# Side-chain changes in an antibody Fv modelled against ribosomal protein eL33

The target was the archaeal large ribosomal subunit protein eL33, with the sequence: MKGIILNYARGKHNQRNHHMLIEIEGVKSREEASRFIGRKVIWKSKTGKKIMGKIVKPHGEKGVVRARFDIGLPGQALGDEVLIR

The starting Fv, numbered sequentially along each chain, was: VH: EVQLQESGPSLVKPSQTLSLTCSVTGDSITDSLWSWIRKFPGNKLEYMGYIGPSGNTYYHPSLKSRISITRDTSKNQYYLQLNSVTTEDTATYYCARYRYMYWGQGTSVTVSS VL: DIVLTQSPATLSVTPGDSVSLSCRASQSIDEFLHWYQQKSHESPRLLIKYANTRASGIPSRFSGSGSGTDFTLSINSVETEDFGMYFCQQTINRPKTFGGGTKLEIK

The predicted pose of the binder on its target:
Amino acid sequence: MKGIILNYARGKHNQRNHHMLIEIEGVKSREEASRFIGRKVIWKSKTGKKIMGKIVKPHGEKGVVRARFDIGLPGQALGDEVLIR
Amino acid sequence: EVQLQESGPSLVKPSQTLSLTCSVTGDSITDSLWSWIRKFPGNKLEYMGYIGPSGNTYYHPSLKSRISITRDTSKNQYYLQLNSVTTEDTATYYCARYRYMYWGQGTSVTVSS
Amino acid sequence: DIVLTQSPATLSVTPGDSVSLSCRASQSIDEFLHWYQQKSHESPRLLIKYANTRASGIPSRFSGSGSGTDFTLSINSVETEDFGMYFCQQTINRPKTFGGGTKLEIK
Repeated sequence: MKGIILNYARGKHNQRNHHMLIEIEGVKSREEASRFIGRKVIWKSKTGKKIMGKIVKPHGEKGVVRARFDIGLPGQALGDEVLIR
Repeated sequence: EVQLQESGPSLVKPSQTLSLTCSVTGDSITDSLWSWIRKFPGNKLEYMGYIGPSGNTYYHPSLKSRISITRDTSKNQYYLQLNSVTTEDTATYYCARYRYMYWGQGTSVTVSS
Repeated sequence: DIVLTQSPATLSVTPGDSVSLSCRASQSIDEFLHWYQQKSHESPRLLIKYANTRASGIPSRFSGSGSGTDFTLSINSVETEDFGMYFCQQTINRPKTFGGGTKLEIK
């Protein structure tokens, strides 16, 4: 399953780029998005570096979720593809 | 249900700024990433850039010195400005939602004296 | 930049024929390859996303395969409405790039 990093999640602390909003491909409702809670998320940099995360909750009423990554993503990660397992 | 429509001039003189508008209905532009793509004569497609939910932008490196993508969330519109155009910028310009399931109809722009 | 090379440039076929269109990437793009159709005077239409997944509303005669650097779009039993341009696009790296296209035309 695939997703796109849309934005940082709300939170203005210097570590808040651990939390990202992800649009899940093909998911159009909060109910569908809730089925992804607990799944792993993988972001891969241009050089092949992987940063792992986990989907923690739905965000809004569409196919967007909040994911917490093990380490903060760089700003260039916005708009990037992610893998969801 | 999402619809996009490009508008703007069909003819622009060299060295001027090309300005295009994309009007979006059926979705809020604050909920996704919104792109500009162009097709040159000869059927070559170029991804120009996008604007995201927070107003964050990405631009193709070859255009970065000349391109600006902006938005007006109250009008649900986003815009392309391309400065200092040449005849090589003659193309059909498309707006599209990032996942590319929704494309505008395209607007043909000629850069000519 | 990742270059996508599509071949052949033109395919001339009779309706009912089955065809395969190639897209080859200059470096591995994993499965982040998408196929579009563009008919005359129309906007591009997404056919296949992520190498092998049909987009909503796309007929089952369209299928995609491949990963890494070599990708194929297959059309089983071409119909008259299938003639037009076909483009591949990669989304793994910026800048996101398109192939040069394959024209599918009636013989």

All structures and changes in binding reported here were computed rather than measured.

## Round 1. VL position 34

The VL histidine 34 to asparagine variant was predicted to bind about as strongly as the starting design, which remained the current lead. In CDR-L1, His34 had only grazed target Glu81, and Asn34 made no stable contact, suggesting that little depended on this peripheral position.

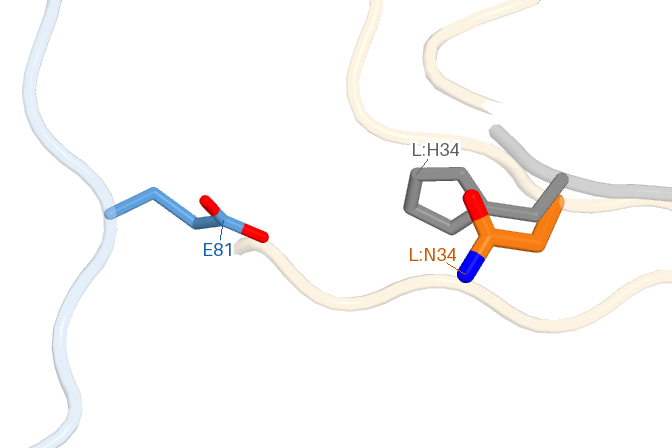
VL histidine 34 (gray) to asparagine (orange), beside target Glu81 (blue). Only one of the repeated predictions is pictured each time, with dashes for its possible hydrogen bonds; the text follows the consensus of the predictions, so the two can differ.

## Round 2. VH position 33

After VH leucine 33 to glycine, the modelled binder held the target more loosely, and the change was dropped. Leu33 in CDR-H1 had rested against target Leu6, whereas glycine offered no side chain. The salt bridge from VH Asp27 to target Lys62 and the hydrogen bond from VH Tyr50 to the target Leu78 backbone also disappeared, suggesting a wider disturbance.

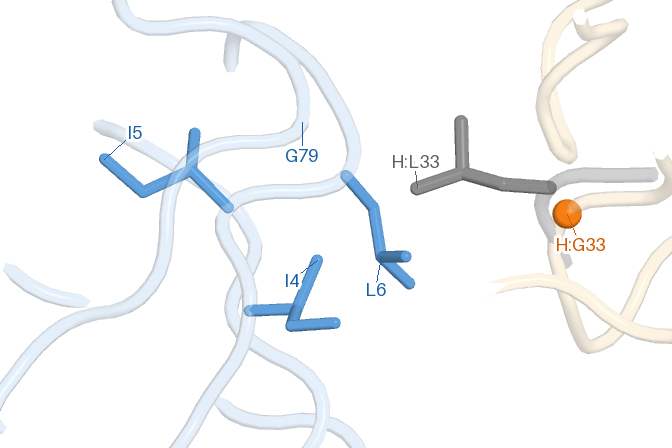
VH leucine 33 to glycine, with target Ile4, Ile5, Leu6 and Gly79.

## Round 3. VL positions 32 and 50

Carrying VL phenylalanine 32 to serine and tyrosine 50 to phenylalanine, the binder was expected to attach far less firmly. Ser32 hydrogen-bonded to target Glu81 but gave up the ring's packing against Lys2, Glu81 and Leu83. Phe50 kept its packing but lacked the hydroxyl that had bonded to Glu81, and VL Glu31 lost its salt bridge to target Lys2. Both changes were discarded.

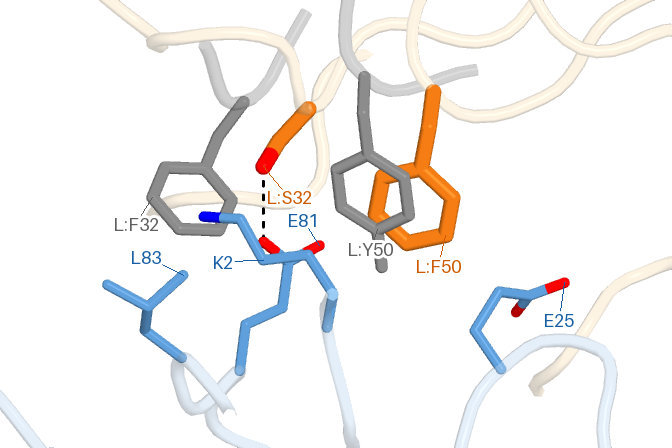
VL phenylalanine 32 to serine and tyrosine 50 to phenylalanine, with target Lys2, Glu25, Glu81 and Leu83.

## Round 4. VH position 50

The VH tyrosine 50 to tryptophan variant was predicted to bind more strongly and became the current lead. This CDR-H2 position exchanged a hydrogen bond to the target Leu78 backbone for packing against that residue. The broad indole ring probably suited the hydrophobic leucine better.

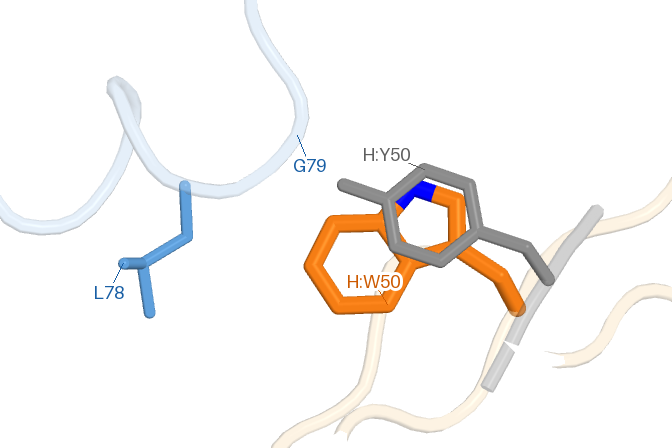
VH tyrosine 50 to tryptophan, with target Leu78 and Gly79.

## Round 5. VH positions 31 and 98

After VH aspartate 31 to leucine and tyrosine 98 to phenylalanine, the computed hold was about as tight as the current lead's, and neither change was adopted. Position 31 stayed marginal, near target Leu6. In CDR-H3, Phe98 still lay against target Ile4 and Gly79 but lost the hydrogen bond to the Gly79 backbone, hinting that the ring mattered more than its hydroxyl.

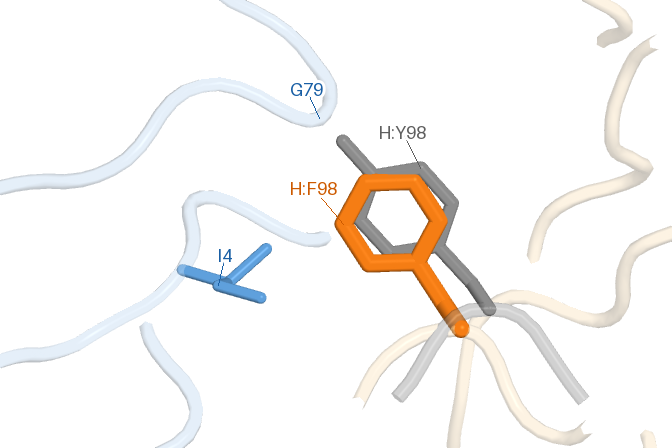
VH tyrosine 98 to phenylalanine, with target Ile4 and Gly79.

## Round 6. VH position 50 and VL position 91

Carrying VH tryptophan 50 to glutamine and VL threonine 91 to valine, the binder was expected to attach less firmly. Gln50 only skimmed target Leu78, while Val91 still touched target Glu81 but could not hydrogen-bond to it. VH Tyr98 also lost its backbone bond to target Gly79. Either change could have been responsible, and neither was kept.

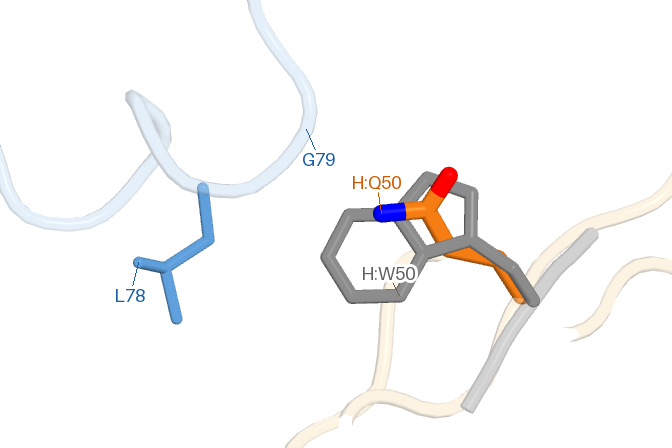
VH tryptophan 50 to glutamine, with target Leu78 and Gly79.

## Round 7. VL position 32

The VL phenylalanine 32 to methionine variant was predicted to bind less strongly and was set aside. Phe32 had covered target Lys2, Glu81 and Leu83, but Met32 merely brushed the first two. A flexible hydrophobic chain apparently could not replace the flat ring.

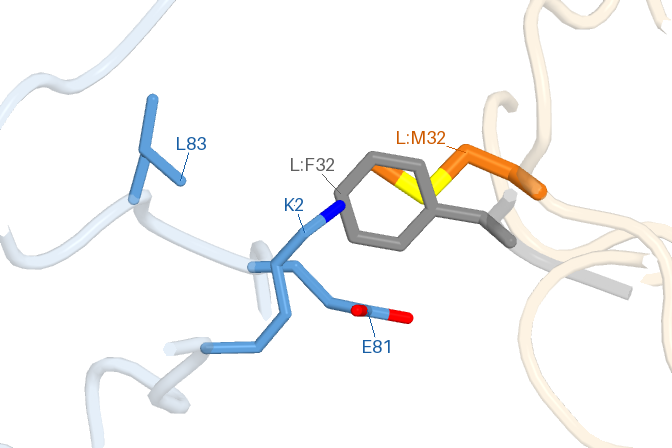
VL phenylalanine 32 to methionine, with target Lys2, Glu81 and Leu83.

## Round 8. VH positions 33 and 50

After VH leucine 33 to valine and tryptophan 50 to tyrosine, the modelled hold was much looser, and the current lead stood. The shorter Val33 retained only a light touch on target Leu6, Tyr50 no longer packed against target Leu78, and VL Arg94 lost its salt bridge to target Asp80. The reversal at position 50 agreed with round 4, although valine's share was unresolved.

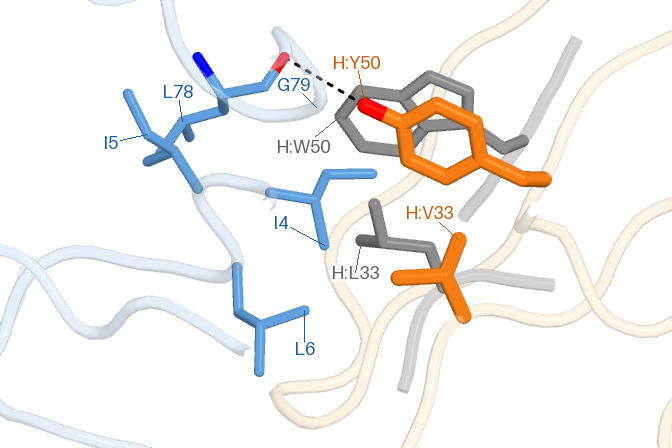
VH leucine 33 to valine and tryptophan 50 to tyrosine, with target Ile4, Leu6, Leu78 and Gly79.

## Round 9. VH positions 56 and 100

Carrying VH asparagine 56 to glutamine and tyrosine 100 to asparagine, the binder was expected to attach more firmly, and it became the current lead. One methylene longer, Gln56 packed against target Leu78, which Asn56 had only grazed. Asn100 gave up a faint contact with target Glu25. The extra reach may have helped, but the changes were not tested separately.

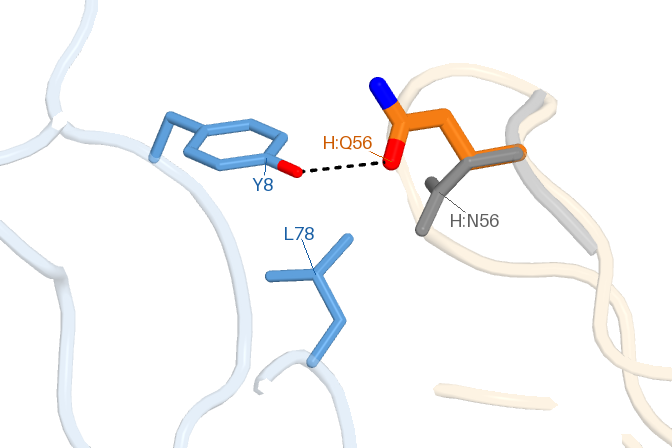
VH asparagine 56 to glutamine, with target Tyr8 and Leu78.

## Round 10. VH position 33 and VL position 31

The variant with VH leucine 33 to tyrosine and VL glutamate 31 to tryptophan was predicted to bind far less strongly and was rejected. Tyr33 gained packing and backbone hydrogen bonds around target Leu6 and Gly79. However, Trp31 abandoned the salt bridge to target Lys2, VH Asp27 lost its own to target Lys62, and VH Gln56 no longer packed against target Leu78. These losses, or crowding by the tyrosine, may have outweighed the gains.

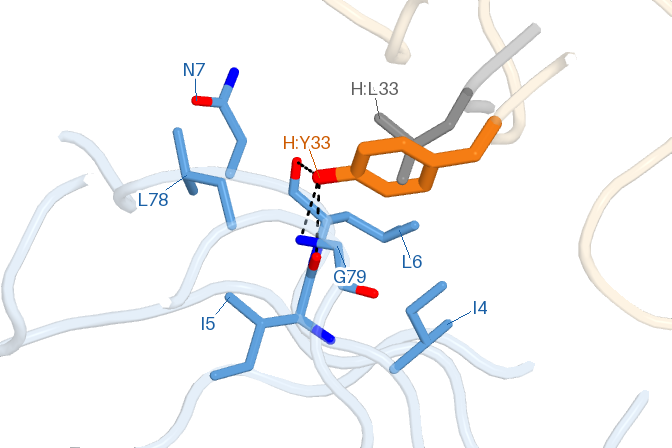
VH leucine 33 to tyrosine, with target Ile4, Ile5, Leu6 and Gly79.

## Round 11. VH position 99 and VL position 96

After VH arginine 99 to valine and VL lysine 96 to arginine, the computed hold was tighter, and both changes entered the current lead. Val99 kept the packing against target Ile4 and added Glu23, relinquishing arginine's contact with Glu25 and its bond to the Glu23 backbone. Position 96 remained marginal. New hydrogen bonds joined VH Ser32 to target Glu23 and VH Asn100 to the target Gly26 backbone. The compact valine may have let CDR-H3 settle closer, though its effect was not isolated.

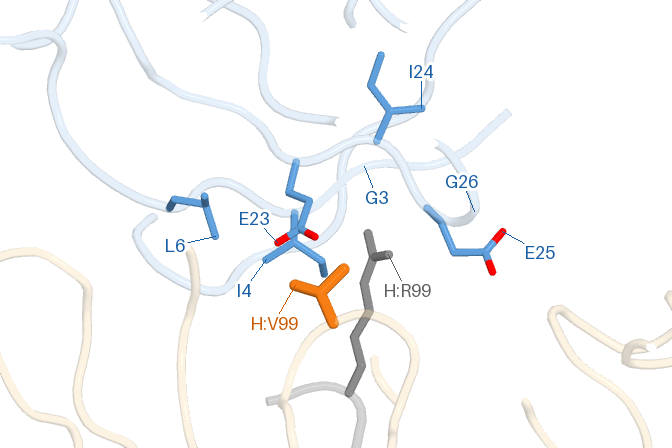
VH arginine 99 to valine, with target Ile4, Glu23, Glu25 and Gly26.

## Round 12. VH position 32 and VL position 94

Carrying VH serine 32 to tyrosine and VL arginine 94 to tyrosine, the binder was expected to attach much less firmly. Tyr32 replaced the hydrogen bond to target Glu23 with packing. In CDR-L3, Tyr94 kept the bond to the target Leu78 backbone but lost arginine's contacts with Gln76. A new salt bridge from VL Arg96 to target Asp80 apparently did not compensate, and both changes were dropped.

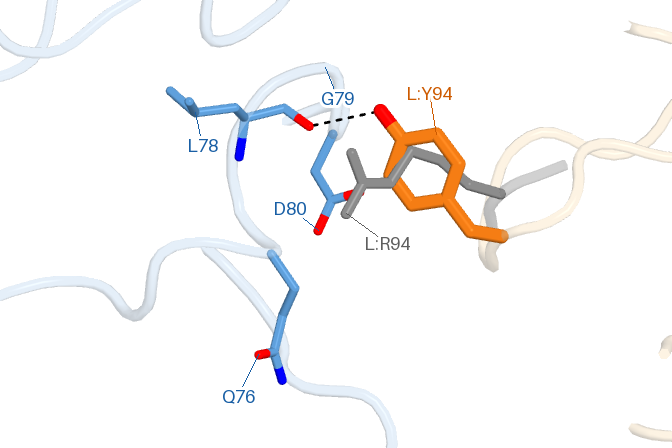
VL arginine 94 to tyrosine, with target Gln76, Leu78, Gly79 and Asp80.

## Round 13. VH positions 31 and 100

The variant with VH aspartate 31 to asparagine and asparagine 100 to tyrosine was predicted to bind less strongly and was not retained. Tyr100 bonded to the target backbone at Val27 instead of Gly26. Neutral Asn31 lost a faint contact with target Lys62, and the salt bridge from VH Asp27 to that lysine broke. Reduced charge or added bulk could have contributed.

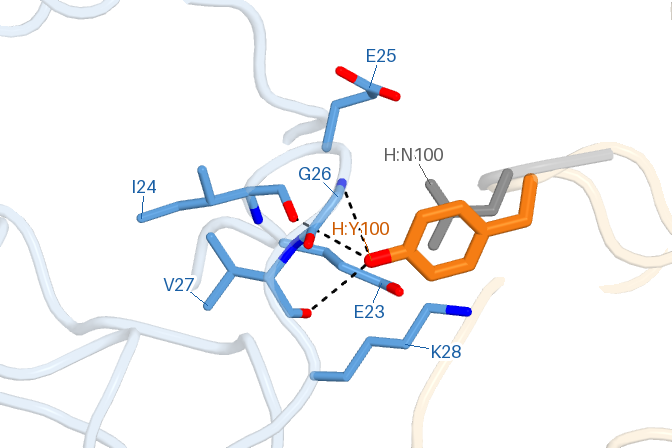
VH asparagine 100 to tyrosine, with target Glu25, Gly26, Val27 and Lys28.

## Round 14. VH positions 50 and 99

After VH tryptophan 50 to valine and valine 99 to methionine, the modelled hold was far looser, and the current lead stood. Val50 lost contact with target Leu78, probably being too short. Met99 packed against target Ile4 but not Glu23, and VH Asn100 lost its bond to target Gly26. The two effects could not be separated.

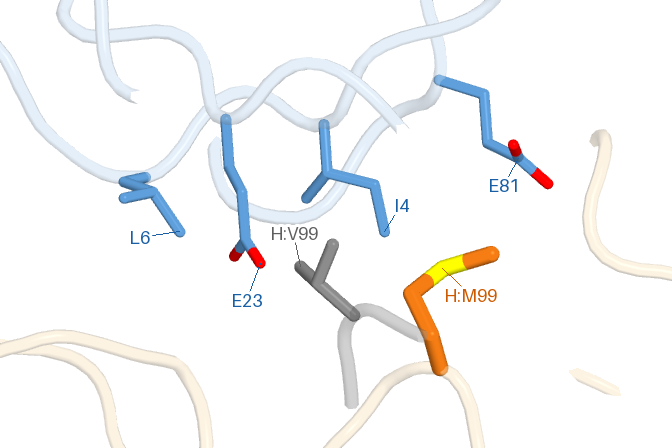
VH valine 99 to methionine, with target Ile4, Leu6, Glu23 and Glu81.

## Round 15. VH position 27

Carrying VH aspartate 27 to lysine, the binder was expected to attach far less firmly, and the change was discarded. The charge reversal in CDR-H1 removed the salt bridge to target Lys62 and probably introduced repulsion. Hydrogen bonds from VH Gln56 to target Asn7 and VH Asn100 to target Gly26 also vanished.

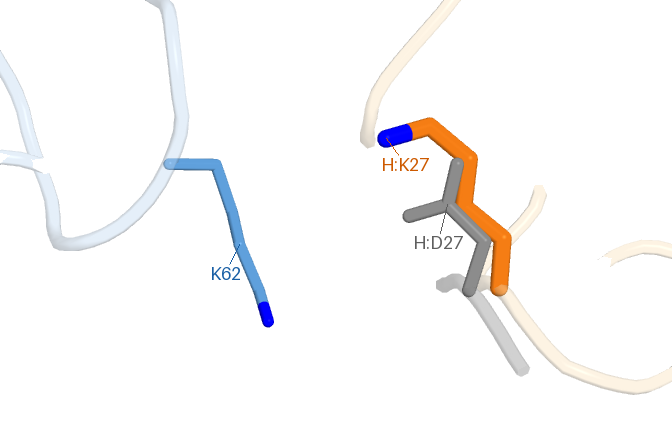
VH aspartate 27 to lysine, with target Lys62.

## The final design and the target's preferences

The round 11 design was the best overall, with a confidently modelled interface and far stronger predicted binding than the start. It carried VH Trp50, Gln56, Val99 and Asn100, together with VL Arg96.

Its sequence was: VH: EVQLQESGPSLVKPSQTLSLTCSVTGDSITDSLWSWIRKFPGNKLEYMGWIGPSGQTYYHPSLKSRISITRDTSKNQYYLQLNSVTTEDTATYYCARYVNMYWGQGTSVTVSS VL: DIVLTQSPATLSVTPGDSVSLSCRASQSIDEFLHWYQQKSHESPRLLIKYANTRASGIPSRFSGSGSGTDFTLSINSVETEDFGMYFCQQTINRPRTFGGGTKLEIK

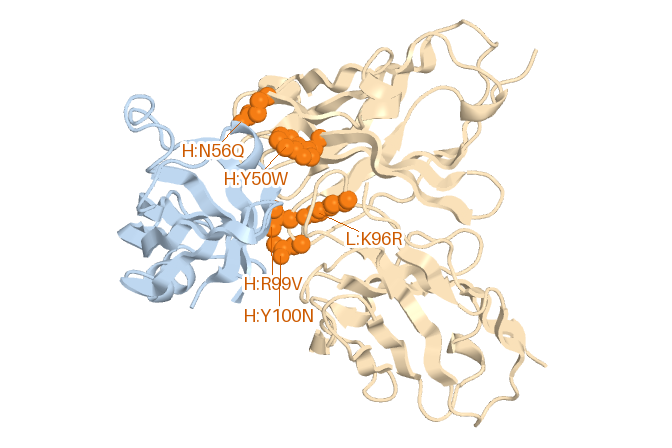
The final complex, with the target pale blue, the binder pale orange and side chains differing from the start as orange spheres.

The predictions favored aromatic rings at two sites, each supported by a single change: VH Trp50 against target Leu78, and VL Phe32 across target Lys2, Glu81 and Leu83. Around target Ile4 and Leu6, they favored leucine at VH 33 and, less certainly, a ring at VH 98 and compact valine at VH 99.

An acid at VH 27, facing target Lys62, was also favored. Paired changes gave weaker support for VL Glu31 opposite target Lys2, hydroxyls at VL 50 and 91 for target Glu81, and VL Arg94 along the backbone of target Gln76 and Leu78. The same caution applied to VH Ser32, Gln56 and Asn100, which hydrogen-bonded to target Glu23, Asn7 and Gly26, respectively.

The predictions argued against shrinking VH 33 or 50, removing the ring at VL 32, placing a positive charge opposite target Lys62, or introducing bulky aromatics at the expense of established polar contacts.